User: The surface this nanobody is modelled to cover takes in one face of a helix, the N-terminal strand and nearby loops. It belongs to a TusA family sulfurtransferase from the Terrabacteria group.

Target sequence: MVEVDARGLQCPEPVMLTLAAIKEHPDEEIQVLVSSAIPRDNVERMSKKRGKQVTIAEEGSDFRLTLN

Starting nanobody: QVQLVETGGGLVQPGGSLRLSCTASGFTFSSNFMTWYRQAPGKQRELVAVIFSDGGTKNYTDSVRGRFTISRDNTKNMVYLQMNSLKPEDTAVYYCNVRASSSWGQGTQVTVSS

Modelled complex:
């Protein structure tokens, strides 16, 4: 499992870091933390375009995206 | 458990240079991209630089492009940040991280002041 903590980061950093994780760990579960809906939606859209299945859980005001 | 230890910070005059080092353990270093972040007082932590596992693919935030260089040594599990032409705006605590994980070191203070 690979964790990407992108909370508090501005566009495009959450998407860019998640893409780097996907490229370097294509066969591992990746968990991405974001602090608002805009990066959540952007990371989800990019991850699905890269062939990942995406599950989203709320963690307080944050979101955890699980990519498989 | 991921452990990250940053060193090399200090007080320097504007236009000066510093080289930060990060020693990493608790994960497979050579398979992971590494990052430098910084946090100035009263501000959110911001990304400074990223280096991919191959050591050749790098990216920088616009405010440091051309002045800072990220590098890594996969045989020593170390990542570096060479900071040239330093400005007062670069004053911050600098942190390295792996894949932007939630595990953080104590950071190293960089202060640029005349």
């Amino acid at each position: 499992m690979v964790e990407v903590d992108a909370r508090g980061l501005q566009c495009p950093e959450p998407v860019m870091l998640t893409l780097a994780a996907i490229k370097e760990h294509p066969d591992e579960e990746i968990q991405v933390l974001v602090s608002s809906a805009i990066p959540r939606d952007n990371v989800e859209r990019m991850s699905k375009k890269r062939g990942k299945q995406v599950t989203i859980a709320e963690e307080g005001s944050d979101f955890r995206l699980t990519l498989n | 458990q991921v452990q990250l230890v940053e060193t090399g910070g200090g007080l320097v005059q504007p236009g000066g240079s510093l080289r930060l080092s990060c020693t990493a353990s608790g994960f497979t270093f050579s398979s992971n991209f590494m990052t430098w972040y910084r946090q100035a007082p009263g501000k959110q932590r911001e990304l400074v630089a990223v280096i991919f596992s191959d050591g050749g693919t790098k990216n920088y935030t616009d405010s440091v492009r051309g002045r800072f260089t990220i590098s890594r040594d996969n045989t020593k599990n170390m990542v570096y940040l060479q900071m040239n032409s330093l400005k007062p705006e670069d004053t911050a605590v600098y942190y390295c991280n792996v894949r932007a994980s939630s595990s953080w070191g104590q950071g190293t203070q960089v202060t640029v002041s005349s």

What does that surface offer a binder?

Advisor: The target's helix presents nonpolar Met16, Leu17, Ala20 and Ala21, flanked by charged Glu13, Lys23 and Glu24, with His25 just beyond. The strand contributes Val2 to Asp5. All structures and outcomes here are computed, and none has been checked by experiment. Residues are numbered sequentially along each chain, without an antibody numbering scheme.

User: What happens when the first trial swaps the binder's serine 53 to aspartate, in CDR2?

Advisor: The predicted effect is negative. A small hydroxyl gives way to a charged carboxylate, but neither this variant nor the starting design has a reliable placement on the target, so contacts cannot say why.

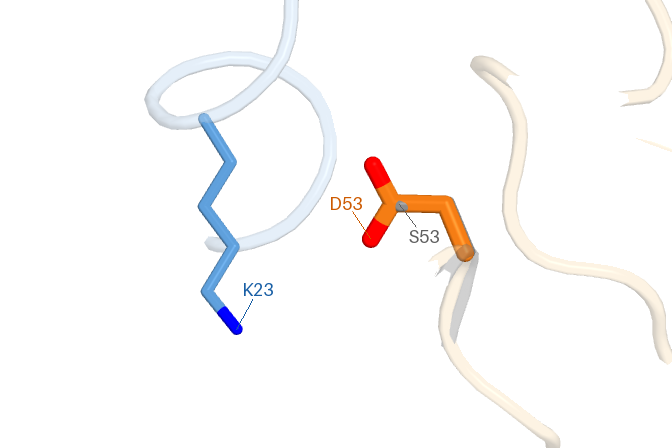
Serine 53 to aspartate near target Lys23, with the old binder laid onto the new pose, the old side chain gray, the new one orange and target residues blue. Throughout, dashed lines are the polar contacts of just the one model drawn; the discussion ignores those that don't recur across predictions.

User: What about serine 53 to tyrosine, with arginine 99 to lysine in CDR3?

Advisor: The pair is computed to be unfavorable. It adds an aromatic ring to CDR2 and keeps the positive charge in CDR3, and the binding geometry remains uncertain.

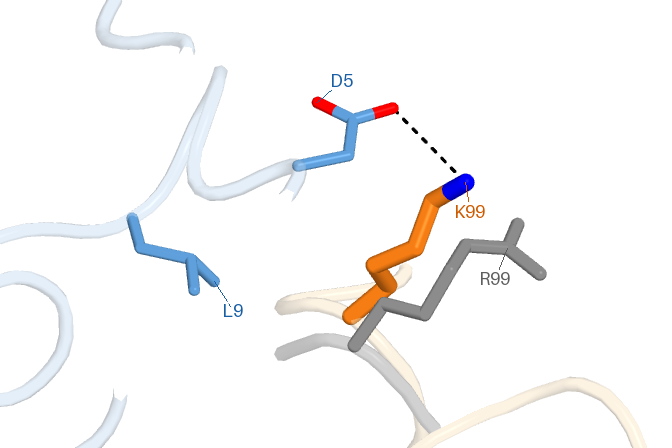
Arginine 99 to lysine near target Asp5 and Leu9, with the old binder overlaid on the new pose.

User: And phenylalanine 33 to leucine in CDR1, with phenylalanine 52 to valine in CDR2?

Advisor: Against the start, the predicted effect is negative. Two rings become smaller aliphatic groups, and with no dependable pose or separate trials, neither swap can be singled out.

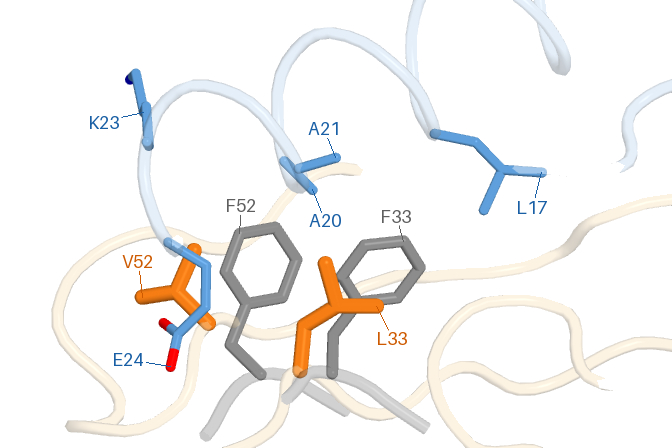
Phenylalanine 33 to leucine and phenylalanine 52 to valine, beside target Leu17, Ala20, Ala21, Lys23 and Glu24.

User: How does serine 53 to tyrosine do alone?

Advisor: It is computed to be unfavorable, again without a trustworthy pose. Since both an acid and a bulky ring do worse than serine, this position may prefer something small and neutral. The start remains the best design so far.

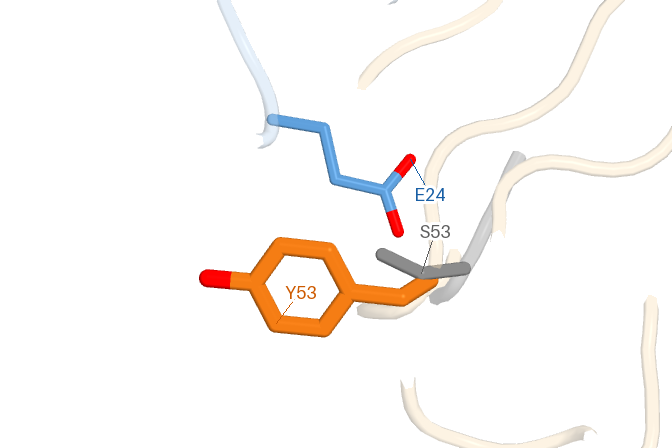
Serine 53 to tyrosine beside target Glu24.

User: What comes of arginine 99 to asparagine and serine 101 to lysine, both in CDR3?

Advisor: The predicted effect is positive, and both swaps are carried forward. The binder now takes a defined position, with its Asn99 resting against target Val2 and hydrogen bonding to His25. Its Lys101 only grazes target Glu3 and Asp5. A short amide may fit here better than a long arginine, and lysine may complement the acidic strand, but the credit belongs to the pair.

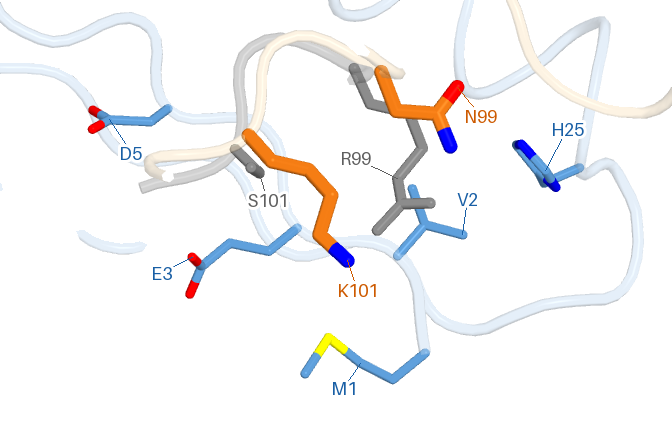
Arginine 99 to asparagine and serine 101 to lysine, with target Met1, Val2, Glu3, Asp5 and His25.

User: On that design, what does phenylalanine 52 to leucine do?

Advisor: This swap is computed to be strongly favorable, giving a new best design so far. Phe52 lies against target Ala20, Lys23 and Glu24, and leucine keeps the first two contacts. The binder's framework Leu47 also gains contact with target Met16, so the smaller side chain may let the nanobody settle better along the helix.

There are apparent costs. Binder Glu46 approaches the like-charged target Glu13, Asn99 loses its hydrogen bond to target His25, and Ser102 draws back from target Asp5.

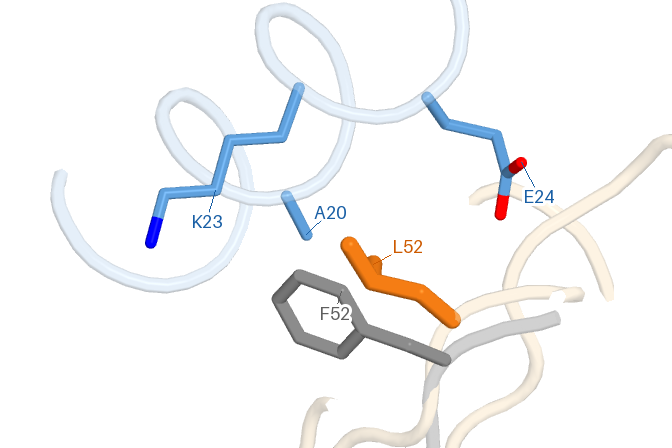
Phenylalanine 52 to leucine beside target Ala20, Lys23 and Glu24.

User: Next, serine 53 to asparagine with asparagine 99 to methionine?

Advisor: The predicted effect is strongly negative. Ser53 hydrogen bonds to target Glu24 through both backbone and side chain, whereas asparagine touches it but keeps only the backbone bond. Met99, like Asn99, merely skims the target strand, and binder Ala100 loses its backbone-to-backbone bond with target Asp5. Either lost bond could matter.

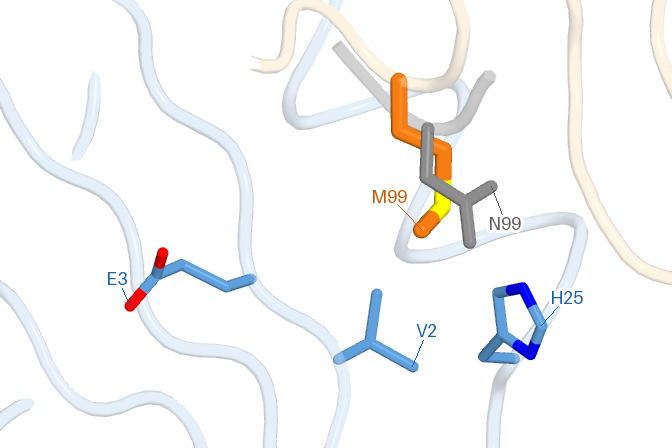
Asparagine 99 to methionine near target Val2, Glu3 and His25.

User: How about serine 53 to aspartate with serine 102 to tyrosine, in CDR3?

Advisor: Together they are computed to be highly unfavorable, and the binder can no longer be placed reliably. Aspartate would replace a hydrogen bond donor with a negative charge next to target Glu24, making repulsion plausible. The large ring at 102, where serine only brushes target Asp5, may also contribute.

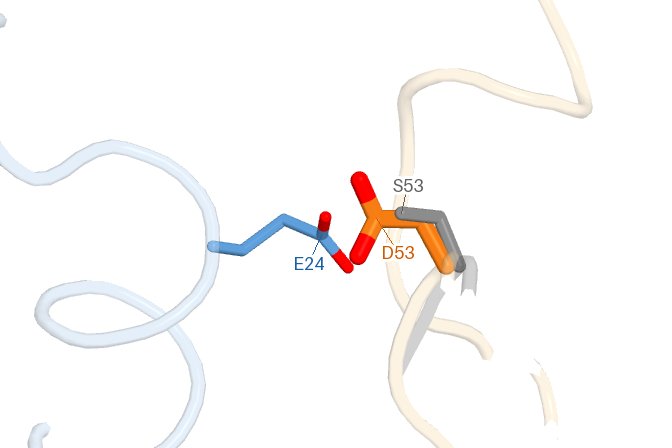
Serine 53 to aspartate near target Glu24, with the variant laid onto the earlier pose.

User: What follows from valine 50 to tyrosine, in CDR2, with serine 53 to lysine?

Advisor: A large negative effect is predicted. Val50 hardly reaches target Leu17 and Ala20, while tyrosine sits against Met16 and Ala20, and binder Leu52 gains contact with target Glu24. Lys53, however, loses serine's side-chain bond to Glu24 and forms no salt bridge despite its opposite charge. That loss may outweigh the added packing.

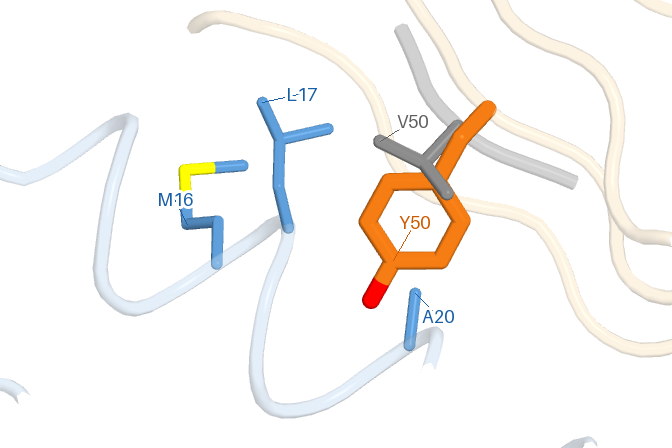
Valine 50 to tyrosine beside target Met16, Leu17 and Ala20.

User: And serine 31 to threonine in CDR1, with asparagine 59 to glutamine in CDR2?

Advisor: The predicted effect is about neutral, so neither swap is kept. Either residue at 31 sits at the fringe of target Glu24 and His25. Gln59 trades asparagine's packing against target Met16 for glancing contact with Met16 and Leu19, while binder Thr61 moves against Met16, perhaps compensating.

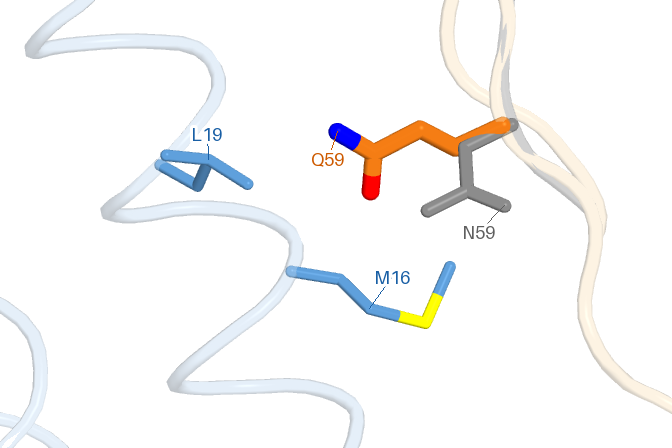
Asparagine 59 to glutamine near target Met16 and Leu19.

User: What about serine 31 to glutamine with serine 53 to lysine?

Advisor: This trial is computed to be strongly unfavorable. Residue 31 stays peripheral, and Lys53 again lacks the side-chain bond to target Glu24. New contacts from binder Leu52 to Glu24 and from Ser102 to target Asp5 do not rescue it. Lysine is the shared suspect in both trials containing it, though neither isolates it.

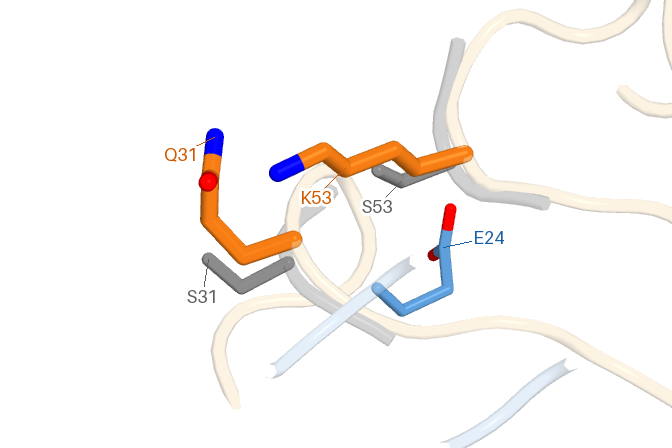
Serine 53 to lysine and serine 31 to glutamine, with target Glu24.

User: How do leucine 52 to methionine and serine 53 to glutamate fare?

Advisor: Their predicted effect is very negative, and no dependable pose remains. The swaps alter both the side chain resting on target Ala20 and Lys23 and the hydroxyl bonded to Glu24. Repulsion between the two glutamates is a reasonable guess, but methionine may share the blame.

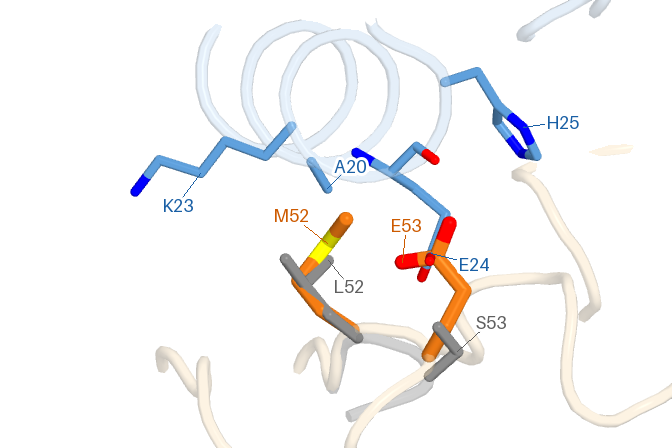
Leucine 52 to methionine and serine 53 to glutamate, overlaid on the earlier pose near target Ala20, Lys23, Glu24 and His25.

User: What does valine 50 to tyrosine do alongside asparagine 59 to aspartate?

Advisor: The combination is computed to be favorable and becomes the best design so far. Tyr50 reaches across to target Met16 and Ala20, plausibly covering nonpolar surface that valine leaves open, and Asp59 lies against Met16 as asparagine does. Binder Leu52 regains contact with target Glu24, Asn99 its hydrogen bond to target His25, and Ser102 its contact with target Asp5. Unlike the earlier Tyr50 trial, this one retains Ser53, which may explain the difference, although aspartate's share is unknown.

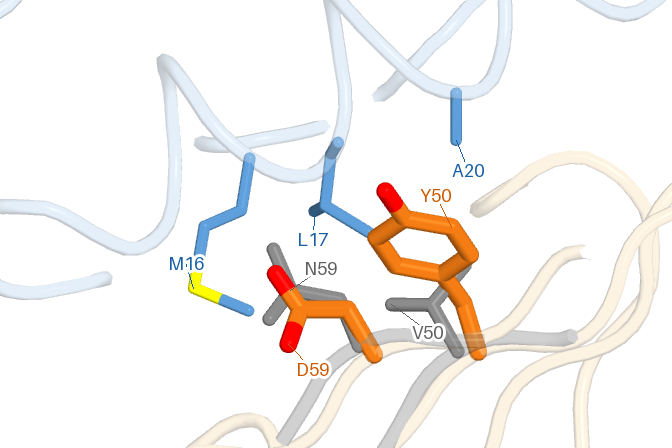
Valine 50 to tyrosine and asparagine 59 to aspartate, beside target Met16, Leu17 and Ala20.

User: And from there, tyrosine 50 to glycine?

Advisor: The predicted effect is sharply negative, and the placement becomes uncertain. Glycine removes the ring covering target Met16 and Ala20 and may also loosen the backbone. This suggests that a side chain is needed here, without showing how much tyrosine offers over valine.

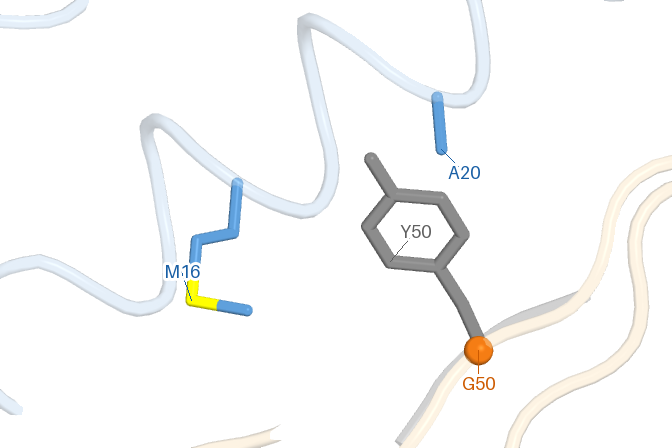
Tyrosine 50 to glycine near target Met16 and Ala20, with the variant laid onto the earlier pose.

User: What about serine 31 to glycine with leucine 52 to methionine?

Advisor: These swaps are computed to be highly unfavorable. Local contacts explain little: residue 31 still skims target Glu24 and His25, and Met52 meets Ala20, Lys23 and Glu24 just as leucine does. Binder Phe33 does lose its backbone bond to target Glu24, possibly because the more flexible residues shift the loops.

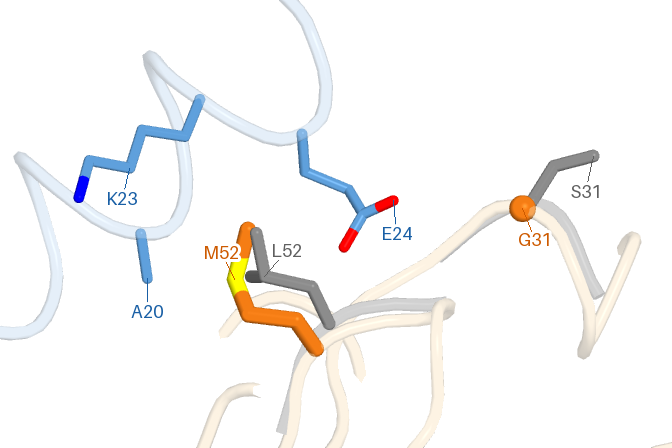
Leucine 52 to methionine and serine 31 to glycine, with target Ala20, Lys23 and Glu24.

User: And serine 53 to threonine with serine 102 to aspartate?

Advisor: Here the predicted effect is strongly negative. Threonine preserves both hydrogen bonds to target Glu24, but Asp102 puts a negative charge beside target Asp5, where serine simply rests against it. Binder Asn99 loses its hold on target Val2 and His25, and Phe33 its backbone bond to target Glu24, while binder Gln44 gains a hydrogen bond to target Gln10. Repulsion at the strand is a likely cause, though threonine's extra methyl could also disturb the fit.

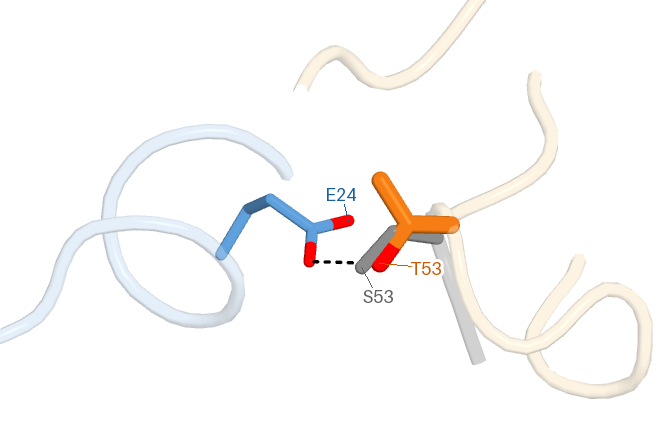
Serine 53 to threonine beside target Glu24.

User: Which design is best overall?

Advisor: It combines valine 50 to tyrosine, phenylalanine 52 to leucine, asparagine 59 to aspartate, arginine 99 to asparagine and serine 101 to lysine. It is computed to be far more favorable than the start, with a confidently modelled interface.

Final sequence: QVQLVETGGGLVQPGGSLRLSCTASGFTFSSNFMTWYRQAPGKQRELVAYILSDGGTKDYTDSVRGRFTISRDNTKNMVYLQMNSLKPEDTAVYYCNVNAKSSWGQGTQVTVSS

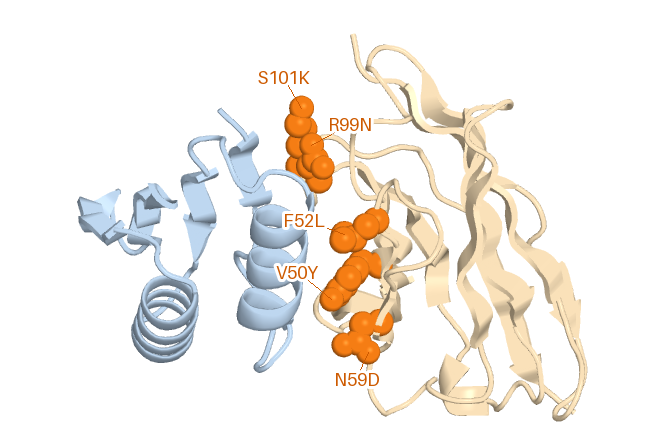
The whole final complex, with the target pale blue, the binder pale orange and side chains that differ from the start as orange spheres.

User: So what does this target want from a binder?

Advisor: The predictions favor nonpolar cover for the target helix, supplied by binder Phe33, Leu47, Tyr50 and Leu52, with Tyr37 on the nearby target Leu9. Size seems to matter by position: 50 accommodates a ring, while 52 does much better with leucine than with phenylalanine.

Hydrogen bonds border that patch. Target Glu24 takes them from the small, neutral Ser53 and the backbone of Phe33, target His25 from the amides Asn32 and Asn99, and the backbone of target Asp5 from that of Ala100. Binder Asn99, Lys101 and Asp59 are favored only as parts of paired swaps.

The predictions argue against glycine at 50 and against replacing Ser53, particularly with charged or bulky residues. More tentatively, since the evidence comes from pairs, they disfavor methionine at 52 or 99 and an acid or large ring at 102, next to target Asp5.